# Designing a minibinder for a Micromonospora beta/gamma crystallin

The target is a beta/gamma crystallin from Micromonospora, possibly a single domain of the protein.

Target sequence: MGAALSTAAALAVATPASAASNYIYNATNLGLGVIHVQDGNYTHGNYDVILPAGRKTTDFWPTAAGYYIGPGYCGYEWTLTGGSWLLTNDNVAPGKHFIPTTRTIQVRVERC

The starting binder has 93 residues: NLEEHLQRIRAKFEELKAKVESMSKEERLAAAKEILSELFPGEEERPLKDFLVEMFKVIMLGEPGNQFYEDMTPAERAEDFIGNALYLVKTAQ

Modelled complex:
Amino acid sequence: MGAALSTAAALAVATPASAASNYIYNATNLGLGVIHVQDGNYTHGNYDVILPAGRKTTDFWPTAAGYYIGPGYCGYEWTLTGGSWLLTNDNVAPGKHFIPTTRTIQVRVERC
Amino acid sequence: NLEEHLQRIRAKFEELKAKVESMSKEERLAAAKEILSELFPGEEERPLKDFLVEMFKVIMLGEPGNQFYEDMTPAERAEDFIGNALYLVKTAQ
């Protein structure tokens, strides 16, 4: 007769592996150029793909490295901090902008 | 395999690019949707297909809006869409 053995060991003390994860959320009604990895080699010279309005980069990438603001446009950036959006830049200039893969942001873009 | 799939995507959209100048916006979108349904027929591929349709609207049609394409011809926009699509399919997880 075998005995049933259950082990509910304190495996919970093993820290979960921190998977690098972030996203860029396009909170504007314009397409946003986004950058997959900061490797100096971008599909269009300045970004890799267009992120449509209302989309997050986690729809296709576990992390994203940055975004691109076109000439004649101004950007606004919020960072997700402690479950809330904190405005971190209210005057993002045209050009490429990079974030660490531990930072999740929301971006708005408008003509200026 | 992936490389063959990428070549099929390029080939179908190169065909669209070659005639896009003579097409209305409505014709361009309908053609793209048909191409994408052929290339991504499975239900598990529908999120990627839908994303690519939205991206096509931004790049090719300016819908709802864009920052970059006002000075591009339809053929130049199509070339840019092909680049976006190939990169996305190659790198999506």

The target's site combines strand residues, including Val49, Ile50 and Tyr73, with loops carrying His36, His44, Arg55 and Phe60. The binder meets it with its third and fourth helices, the loop between them and its tail.

Every structure and binding outcome here comes from computation, with nothing measured in an assay. Each mutant is compared with the reference, the best design so far. Substituted residues belong to the binder, and the partners they contact belong to the target.

## 1. Gly83Gln and Thr91Tyr

In helix 4, Gly83 grazes Thr43 and His44, while Thr91 touches His36 and hydrogen-bonds to Trp61. Does this mutant become less sticky toward the target?

Prediction: Yes, less sticky. Gln83 adds no firm contact, Tyr91 loses the Trp61 bond, and the binder's Asn84 stops leaning on His44. The lost bond may matter, but either substitution could be responsible.

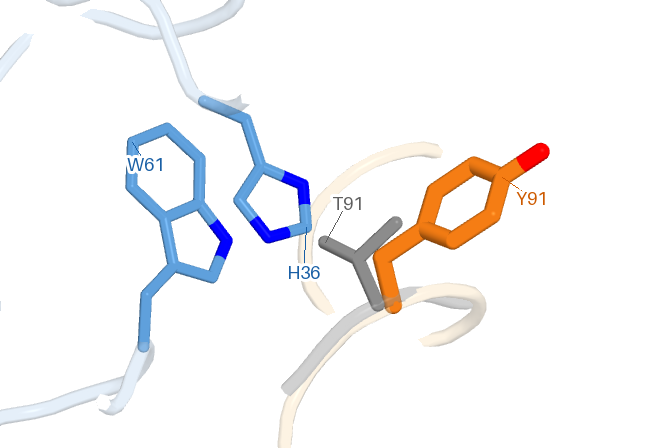
Thr91Tyr beside target His36 and Trp61, with the old side chain gray, the new one orange and target residues blue. These views use one predicted model apiece and draw its polar contacts as dashes; only those that persist from model to model count as bonds in the text.

## 2. Gln67Lys and Leu88Ile

Loop residue Gln67 hydrogen-bonds to the backbone of Gly31 and Gly70 and rests against Tyr73 and Val109. Leu88, in helix 4, touches Phe60. What's the verdict?

Prediction: Strongly unfavourable, with no reliable binding arrangement. Lysine cannot both donate and accept hydrogen bonds as an amide does, though isoleucine's branching may also hurt.

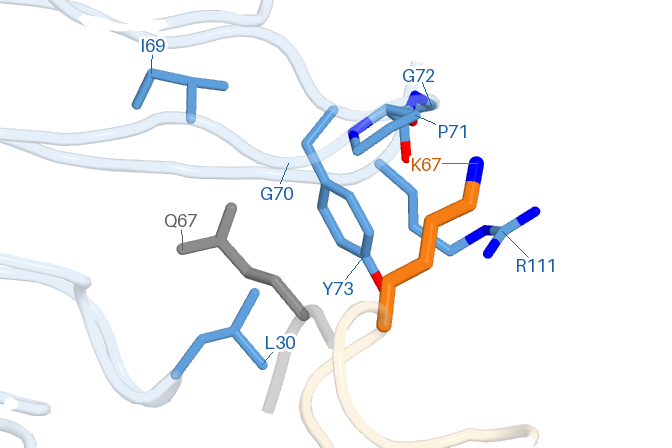
Gln67Lys, laid onto the earlier design's pose, near target Gly70 and Tyr73.

## 3. Asn84Gln

Asn84, in helix 4, touches His44 and Val49 and hydrogen-bonds to His44 and the Ile50 backbone. Would glutamine make the binder better?

Prediction: Probably, yes, and this mutant becomes the reference. Gln84 keeps Val49 and the Ile50 bond but gives up His44, while the binder's Tyr87 leaves Val49. The longer amide may reach the backbone more comfortably, but the contacts alone don't explain the gain.

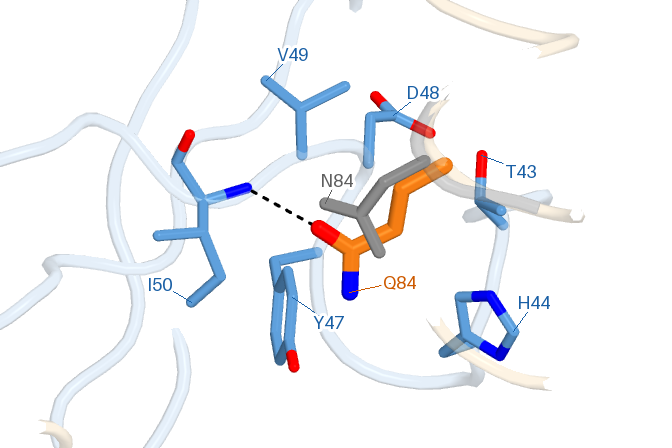
Asn84Gln with target His44, Val49 and Ile50.

## 4. Phe51Leu and Gln67Trp

Phe51, in helix 3, nestles against Leu51, Pro52, Arg55 and Phe60. Gln67 bridges the backbone of Gly31 and Gly70. Is this pair harmful or helpful to the complex?

Prediction: Very harmful, leaving the binder's placement uncertain. Leucine offers less surface and tryptophan replaces a slim amide with bulk; either could spoil the fit.

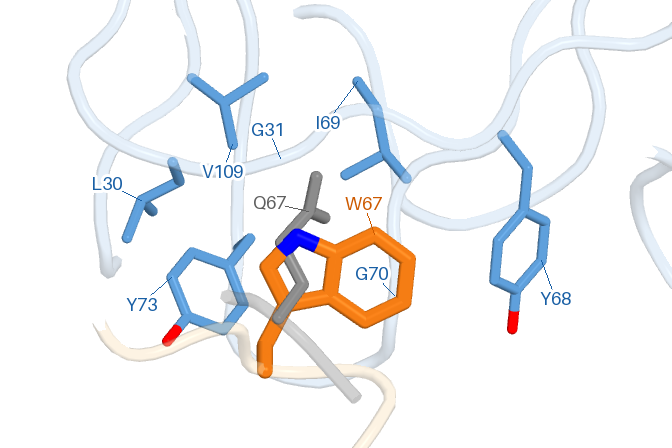
Gln67Trp among target Gly31, Gly70, Tyr73 and Val109.

## 5. Pro64Val

Pro64, in the connecting loop, lies against Asn29. Does valine make the binder less sticky?

Prediction: Yes, much less. Val64 still touches Asn29, but the binder's Gln67 loses Val109. So small a contact change explains little; proline's rigid ring may hold the loop in shape.

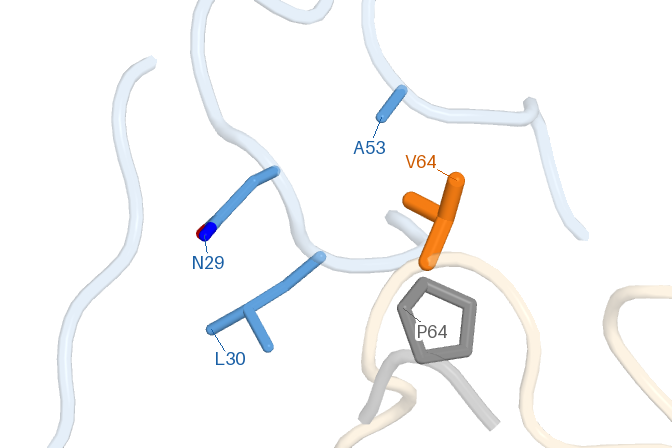
Pro64Val beside target Asn29, Leu30 and Ala53.

## 6. Glu54Val

Glu54, in helix 3, touches Pro52 and forms a salt bridge with Arg55. What's the verdict on valine?

Prediction: Unfavourable, with weaker binding. Val54 keeps Pro52 but has no charge to offer Arg55, which likely accounts for the loss.

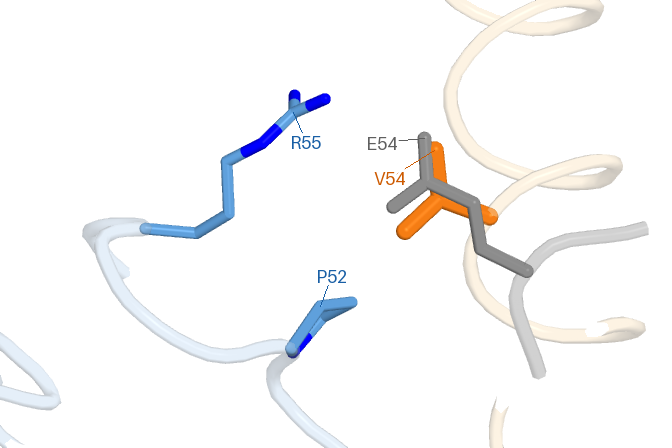
Glu54Val with target Pro52 and Arg55.

## 7. Val58Glu and Thr91Ser

Val58, in helix 3, sits against Ile50, and Thr91 engages His36 and Trp61. Would these substitutions make the binder better?

Prediction: Probably not; it looks far worse, without a dependable docked position. A charge against hydrophobic Ile50 is a plausible cause, although serine also removes threonine's methyl group.

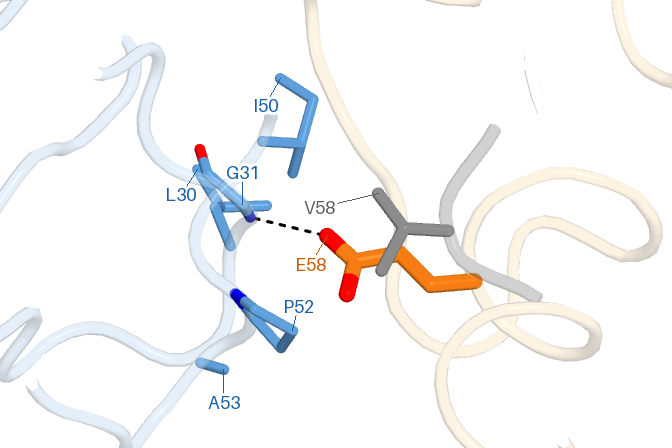
Val58Glu near target Ile50 and Pro52.

## 8. Tyr87Met

Tyr87, in helix 4, hydrogen-bonds to His36 and presses against His36, Asp48 and Trp61. Is methionine harmful or helpful?

Prediction: Very harmful, and no clear binding mode emerges. Methionine lacks both the flat ring and the hydroxyl, which probably suit this partly aromatic, partly polar patch.

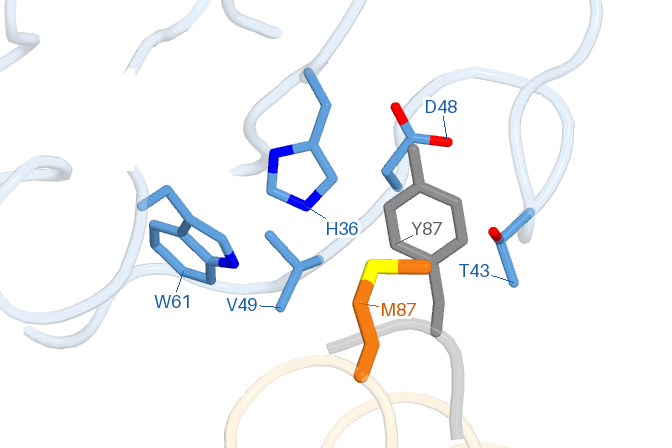
Tyr87Met with target His36, Asp48 and Trp61.

## 9. Met55Trp and Asp80Asn

Met55, in helix 3, skims Val49, Ile50 and Pro52. Asp80, in helix 4, touches and hydrogen-bonds to His44. Does this mutant become less sticky?

Prediction: Yes, far less, and its position on the target is unresolved. Tryptophan may crowd the strand, or asparagine may partner His44 less well.

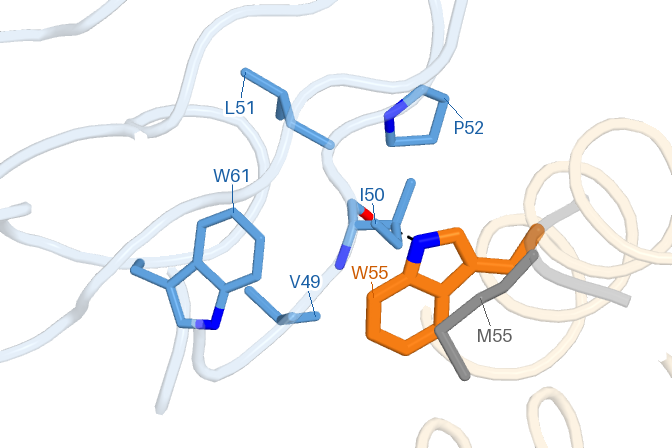
Met55Trp near target Val49, Ile50 and Pro52.

## 10. Met55Asp

Met55 makes only light contact with Val49, Ile50 and Pro52. What's the verdict on aspartate?

Prediction: Strongly unfavourable. Asp55 is just as loosely engaged, while the binder's Phe51 trades Leu51 for Val49. Placing a charge beside this nonpolar surface is probably costly even without close contact.

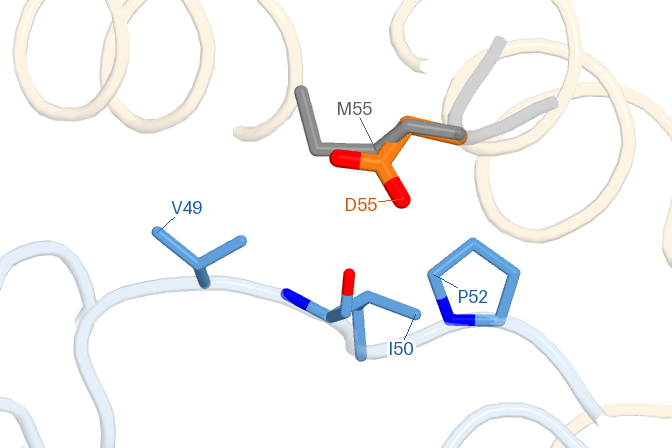
Met55Asp near target Val49, Ile50 and Pro52.

## 11. Phe51Asp and Thr91Phe

Phe51 fills the patch around Pro52 and Phe60, while Thr91 touches His36 and bonds to Trp61. Would this pair make the binder better?

Prediction: Probably not; it looks far worse, with no trustworthy arrangement of the complex. Aspartate removes a hydrophobic ring and phenylalanine removes a hydroxyl, so both are suspects.

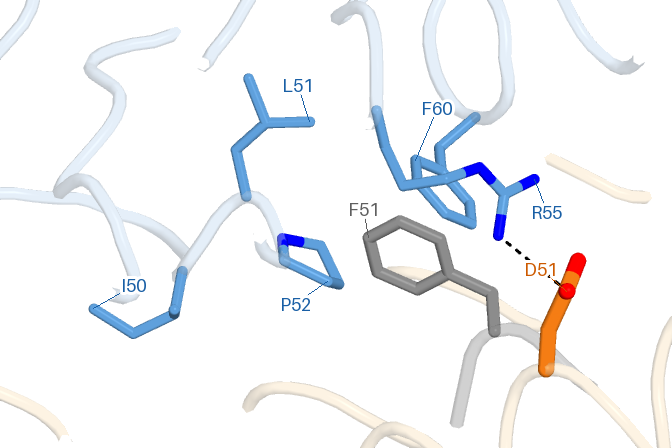
Phe51Asp among target Leu51, Pro52, Arg55 and Phe60.

## 12. Phe68Tyr and Tyr87Asp

Loop residue Phe68 lies against the target's Gly33, Tyr47, Ile50, Tyr68 and Gly70. Tyr87 engages His36, Asp48 and Trp61. Is this pair harmful or helpful?

Prediction: Very harmful. The new tyrosine keeps the ring's contacts and adds backbone hydrogen bonds to target Gly33 and Tyr68, but Asp87 merely brushes Thr43. Amid other shifts, the binder's Glu70 loses its salt bridge with Arg111. Given the methionine result, losing Tyr87 is the likelier cause.

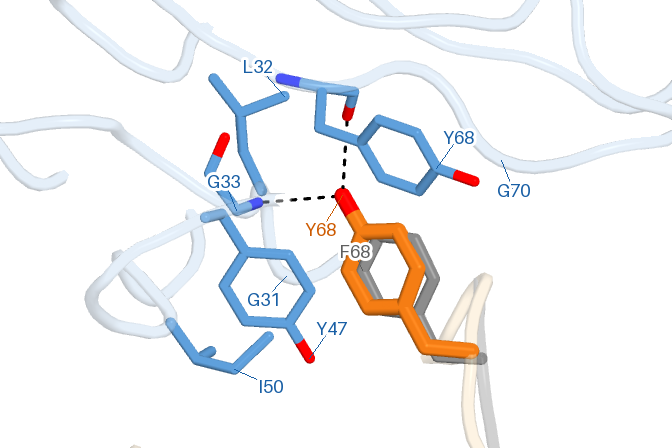
Phe68Tyr with target Gly33, Tyr47, Ile50 and Tyr68.

## 13. Asp50Asn

Asp50, in helix 3, lies at the fringe of Arg55. Does asparagine make the binder less sticky?

Prediction: No, about equally sticky, and the reference stays. Asn50 is similarly peripheral, suggesting that this charge contributes little.

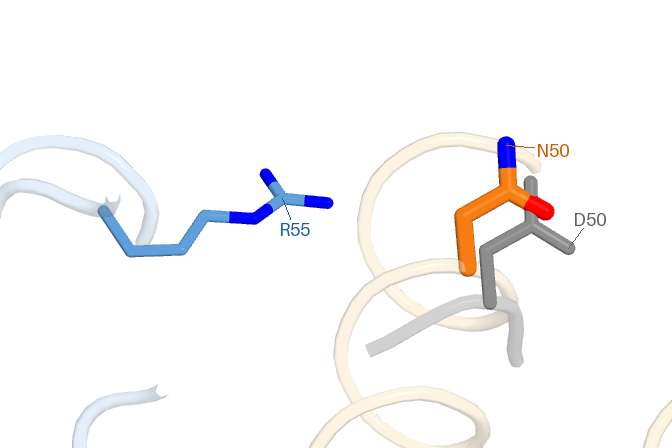
Asp50Asn near target Arg55.

## 14. Asn66Asp and Phe68Tyr

Loop residue Asn66 grazes Leu30, Gly31 and Tyr73, while Phe68 sits among Gly33, Tyr47, Ile50 and their neighbours. What's the verdict?

Prediction: Favourable: binding improves, and both substitutions join Gln84 in the reference. The backbone of Asp66 hydrogen-bonds to Tyr73. The binder's Tyr68 retains its packing and bonds to the backbone of target Gly33 and Tyr68. Binder Met55 now meets Ile50, and Val58 meets Gly31. The added bonds plausibly help, though neither substitution is tested alone.

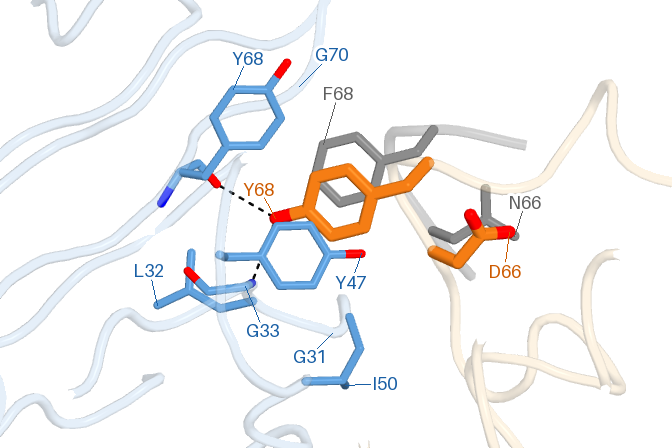
Phe68Tyr and Asn66Asp, with target Gly31, Gly33, Tyr47 and Tyr68.

## 15. Tyr68Asn and Gln84Arg

The binder's Tyr68 supplies ring packing and bonds to the target backbone. Gln84 touches Val49 and bonds to Ile50. Would these substitutions make the binder better?

Prediction: Probably not; it looks far worse, with no convincing docking. Asparagine may be too short to replace the ring, and arginine may fit poorly where an amide serves.

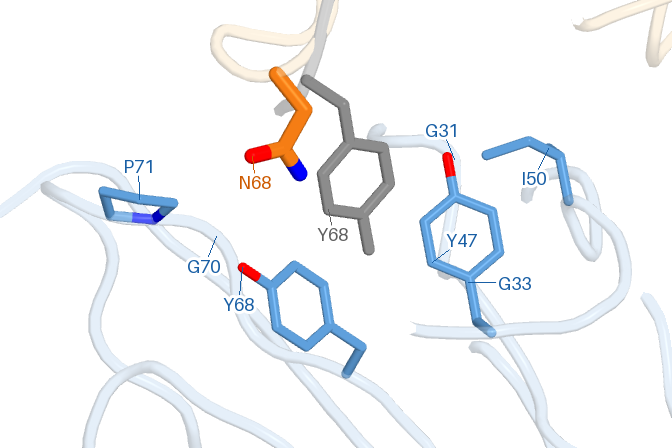
Tyr68Asn, laid onto the earlier design's pose, near target Gly33, Tyr47 and Ile50.

## 16. Glu44Leu and Phe51Lys

Glu44, in helix 3, has no lasting target contact. Phe51 touches Leu51, Pro52, Arg55 and Phe60. Is this pair harmful or helpful?

Prediction: Very harmful. Leu44 remains unengaged. Lys51 bonds to the Asp59 backbone but keeps only Phe60 of the old partners. Binder Met55, Val58 and Ile59 lose Ile50 or Gly31 contacts, despite some gains elsewhere. Losing the ring probably unsettles helix 3, though Leu44 may contribute.

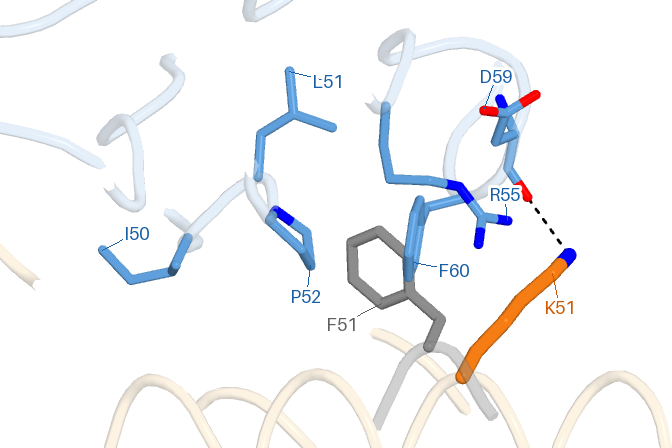
Phe51Lys with target Pro52, Arg55, Asp59 and Phe60.

## 17. Gln67Phe

Gln67 bonds to Gly31 and Gly70 while resting against Tyr73 and Val109. Does phenylalanine make the binder less sticky?

Prediction: Yes, far less, and the binder cannot be placed reliably. This lone substitution suggests that hydrophobic bulk cannot replace the amide's hydrogen bonds.

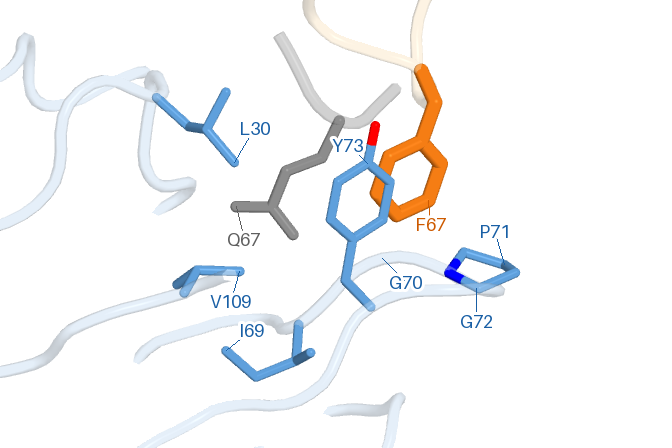
Gln67Phe, laid onto the earlier design's pose, near target Gly70, Tyr73 and Val109.

## 18. Gln93Asn

The terminal Gln93 touches Pro62 and forms a backbone-to-backbone hydrogen bond with Phe60. What's the verdict on asparagine?

Prediction: Neutral. Binding is essentially unchanged, so the reference stays. Asn93 loses Pro62 but keeps the backbone bond, which presumably matters more than side-chain length.

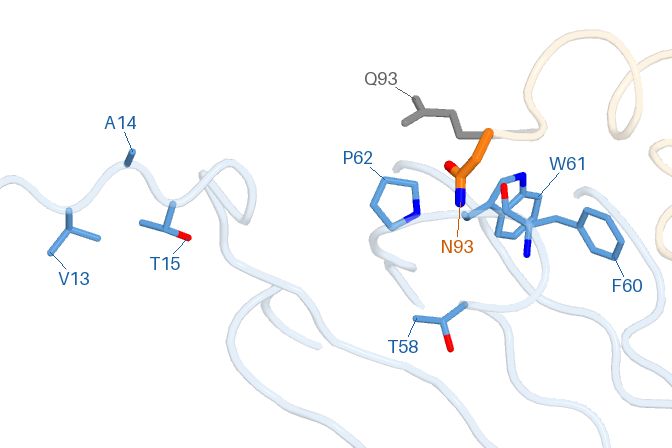
Gln93Asn near target Phe60 and Pro62.

## 19. Gln67Asn and Glu70Pro

In the loop, Gln67 bonds to Gly31 and Gly70, and Glu70 pairs with Arg111. Would these substitutions make the binder better?

Prediction: Probably not; it looks worse. Asn67 only brushes Tyr73, Pro70 loses the salt bridge, and binder Met55, Val58 and Pro64 each lose a contact. The shorter amide probably falls short of the target backbone, but proline may share the blame.

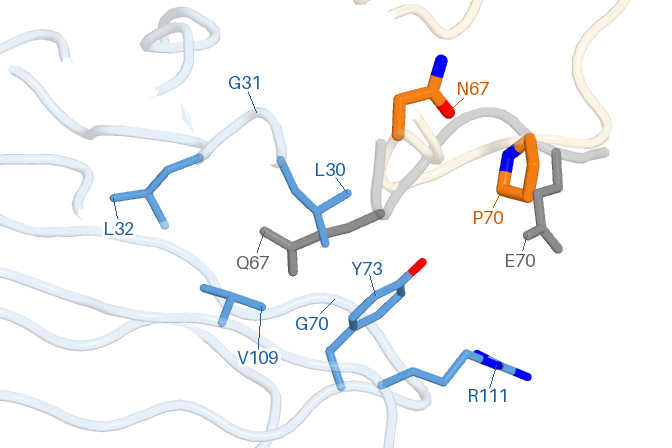
Gln67Asn and Glu70Pro with target Gly31, Gly70, Tyr73 and Arg111.

## What this target wants from a binder

The best design is mutant 14, carrying Asn66Asp, Phe68Tyr and Asn84Gln. Its interface is confidently modelled, and its predicted binding is far better than the starting design's.

Final sequence: NLEEHLQRIRAKFEELKAKVESMSKEERLAAAKEILSELFPGEEERPLKDFLVEMFKVIMLGEPGDQYYEDMTPAERAEDFIGQALYLVKTAQ

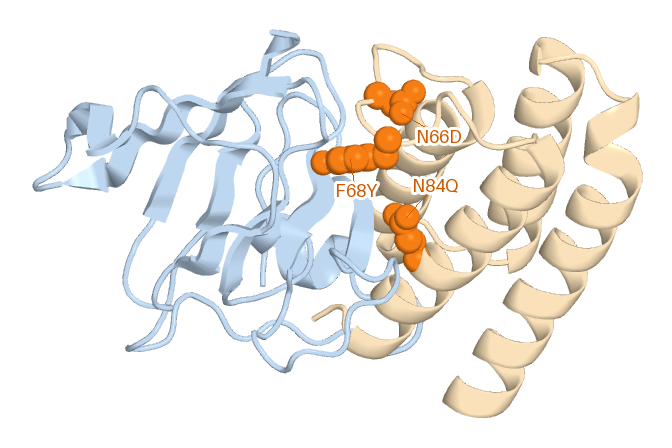
The final complex, with the target pale blue, the binder pale orange and side chains that differ from the start as orange spheres.

In the binder's loop, the predictions favor Pro64, apparently for shape, and side chains that hydrogen-bond to the target backbone: glutamine at 67 and tyrosine at 68, the latter in company with Asp66.

In helix 3, they favor an aromatic ring at 51 and nonpolar residues at 55 and 58, facing the target's Ile50 to Pro52 stretch, with an acid at 54 for Arg55. In helix 4, they favor glutamine at 84 for the Ile50 backbone and tyrosine at 87 for His36 and Trp61. Binder Glu70, Asp80 and Thr91 also make polar contacts, but change only in pairs, so their importance is less certain.

Binder positions 50 and 93 tolerate a conservative change. The predictions argue against charges beside the hydrophobic patch, against giving up the interface's aromatic rings, and against exchanging Gln67's amide for bulk.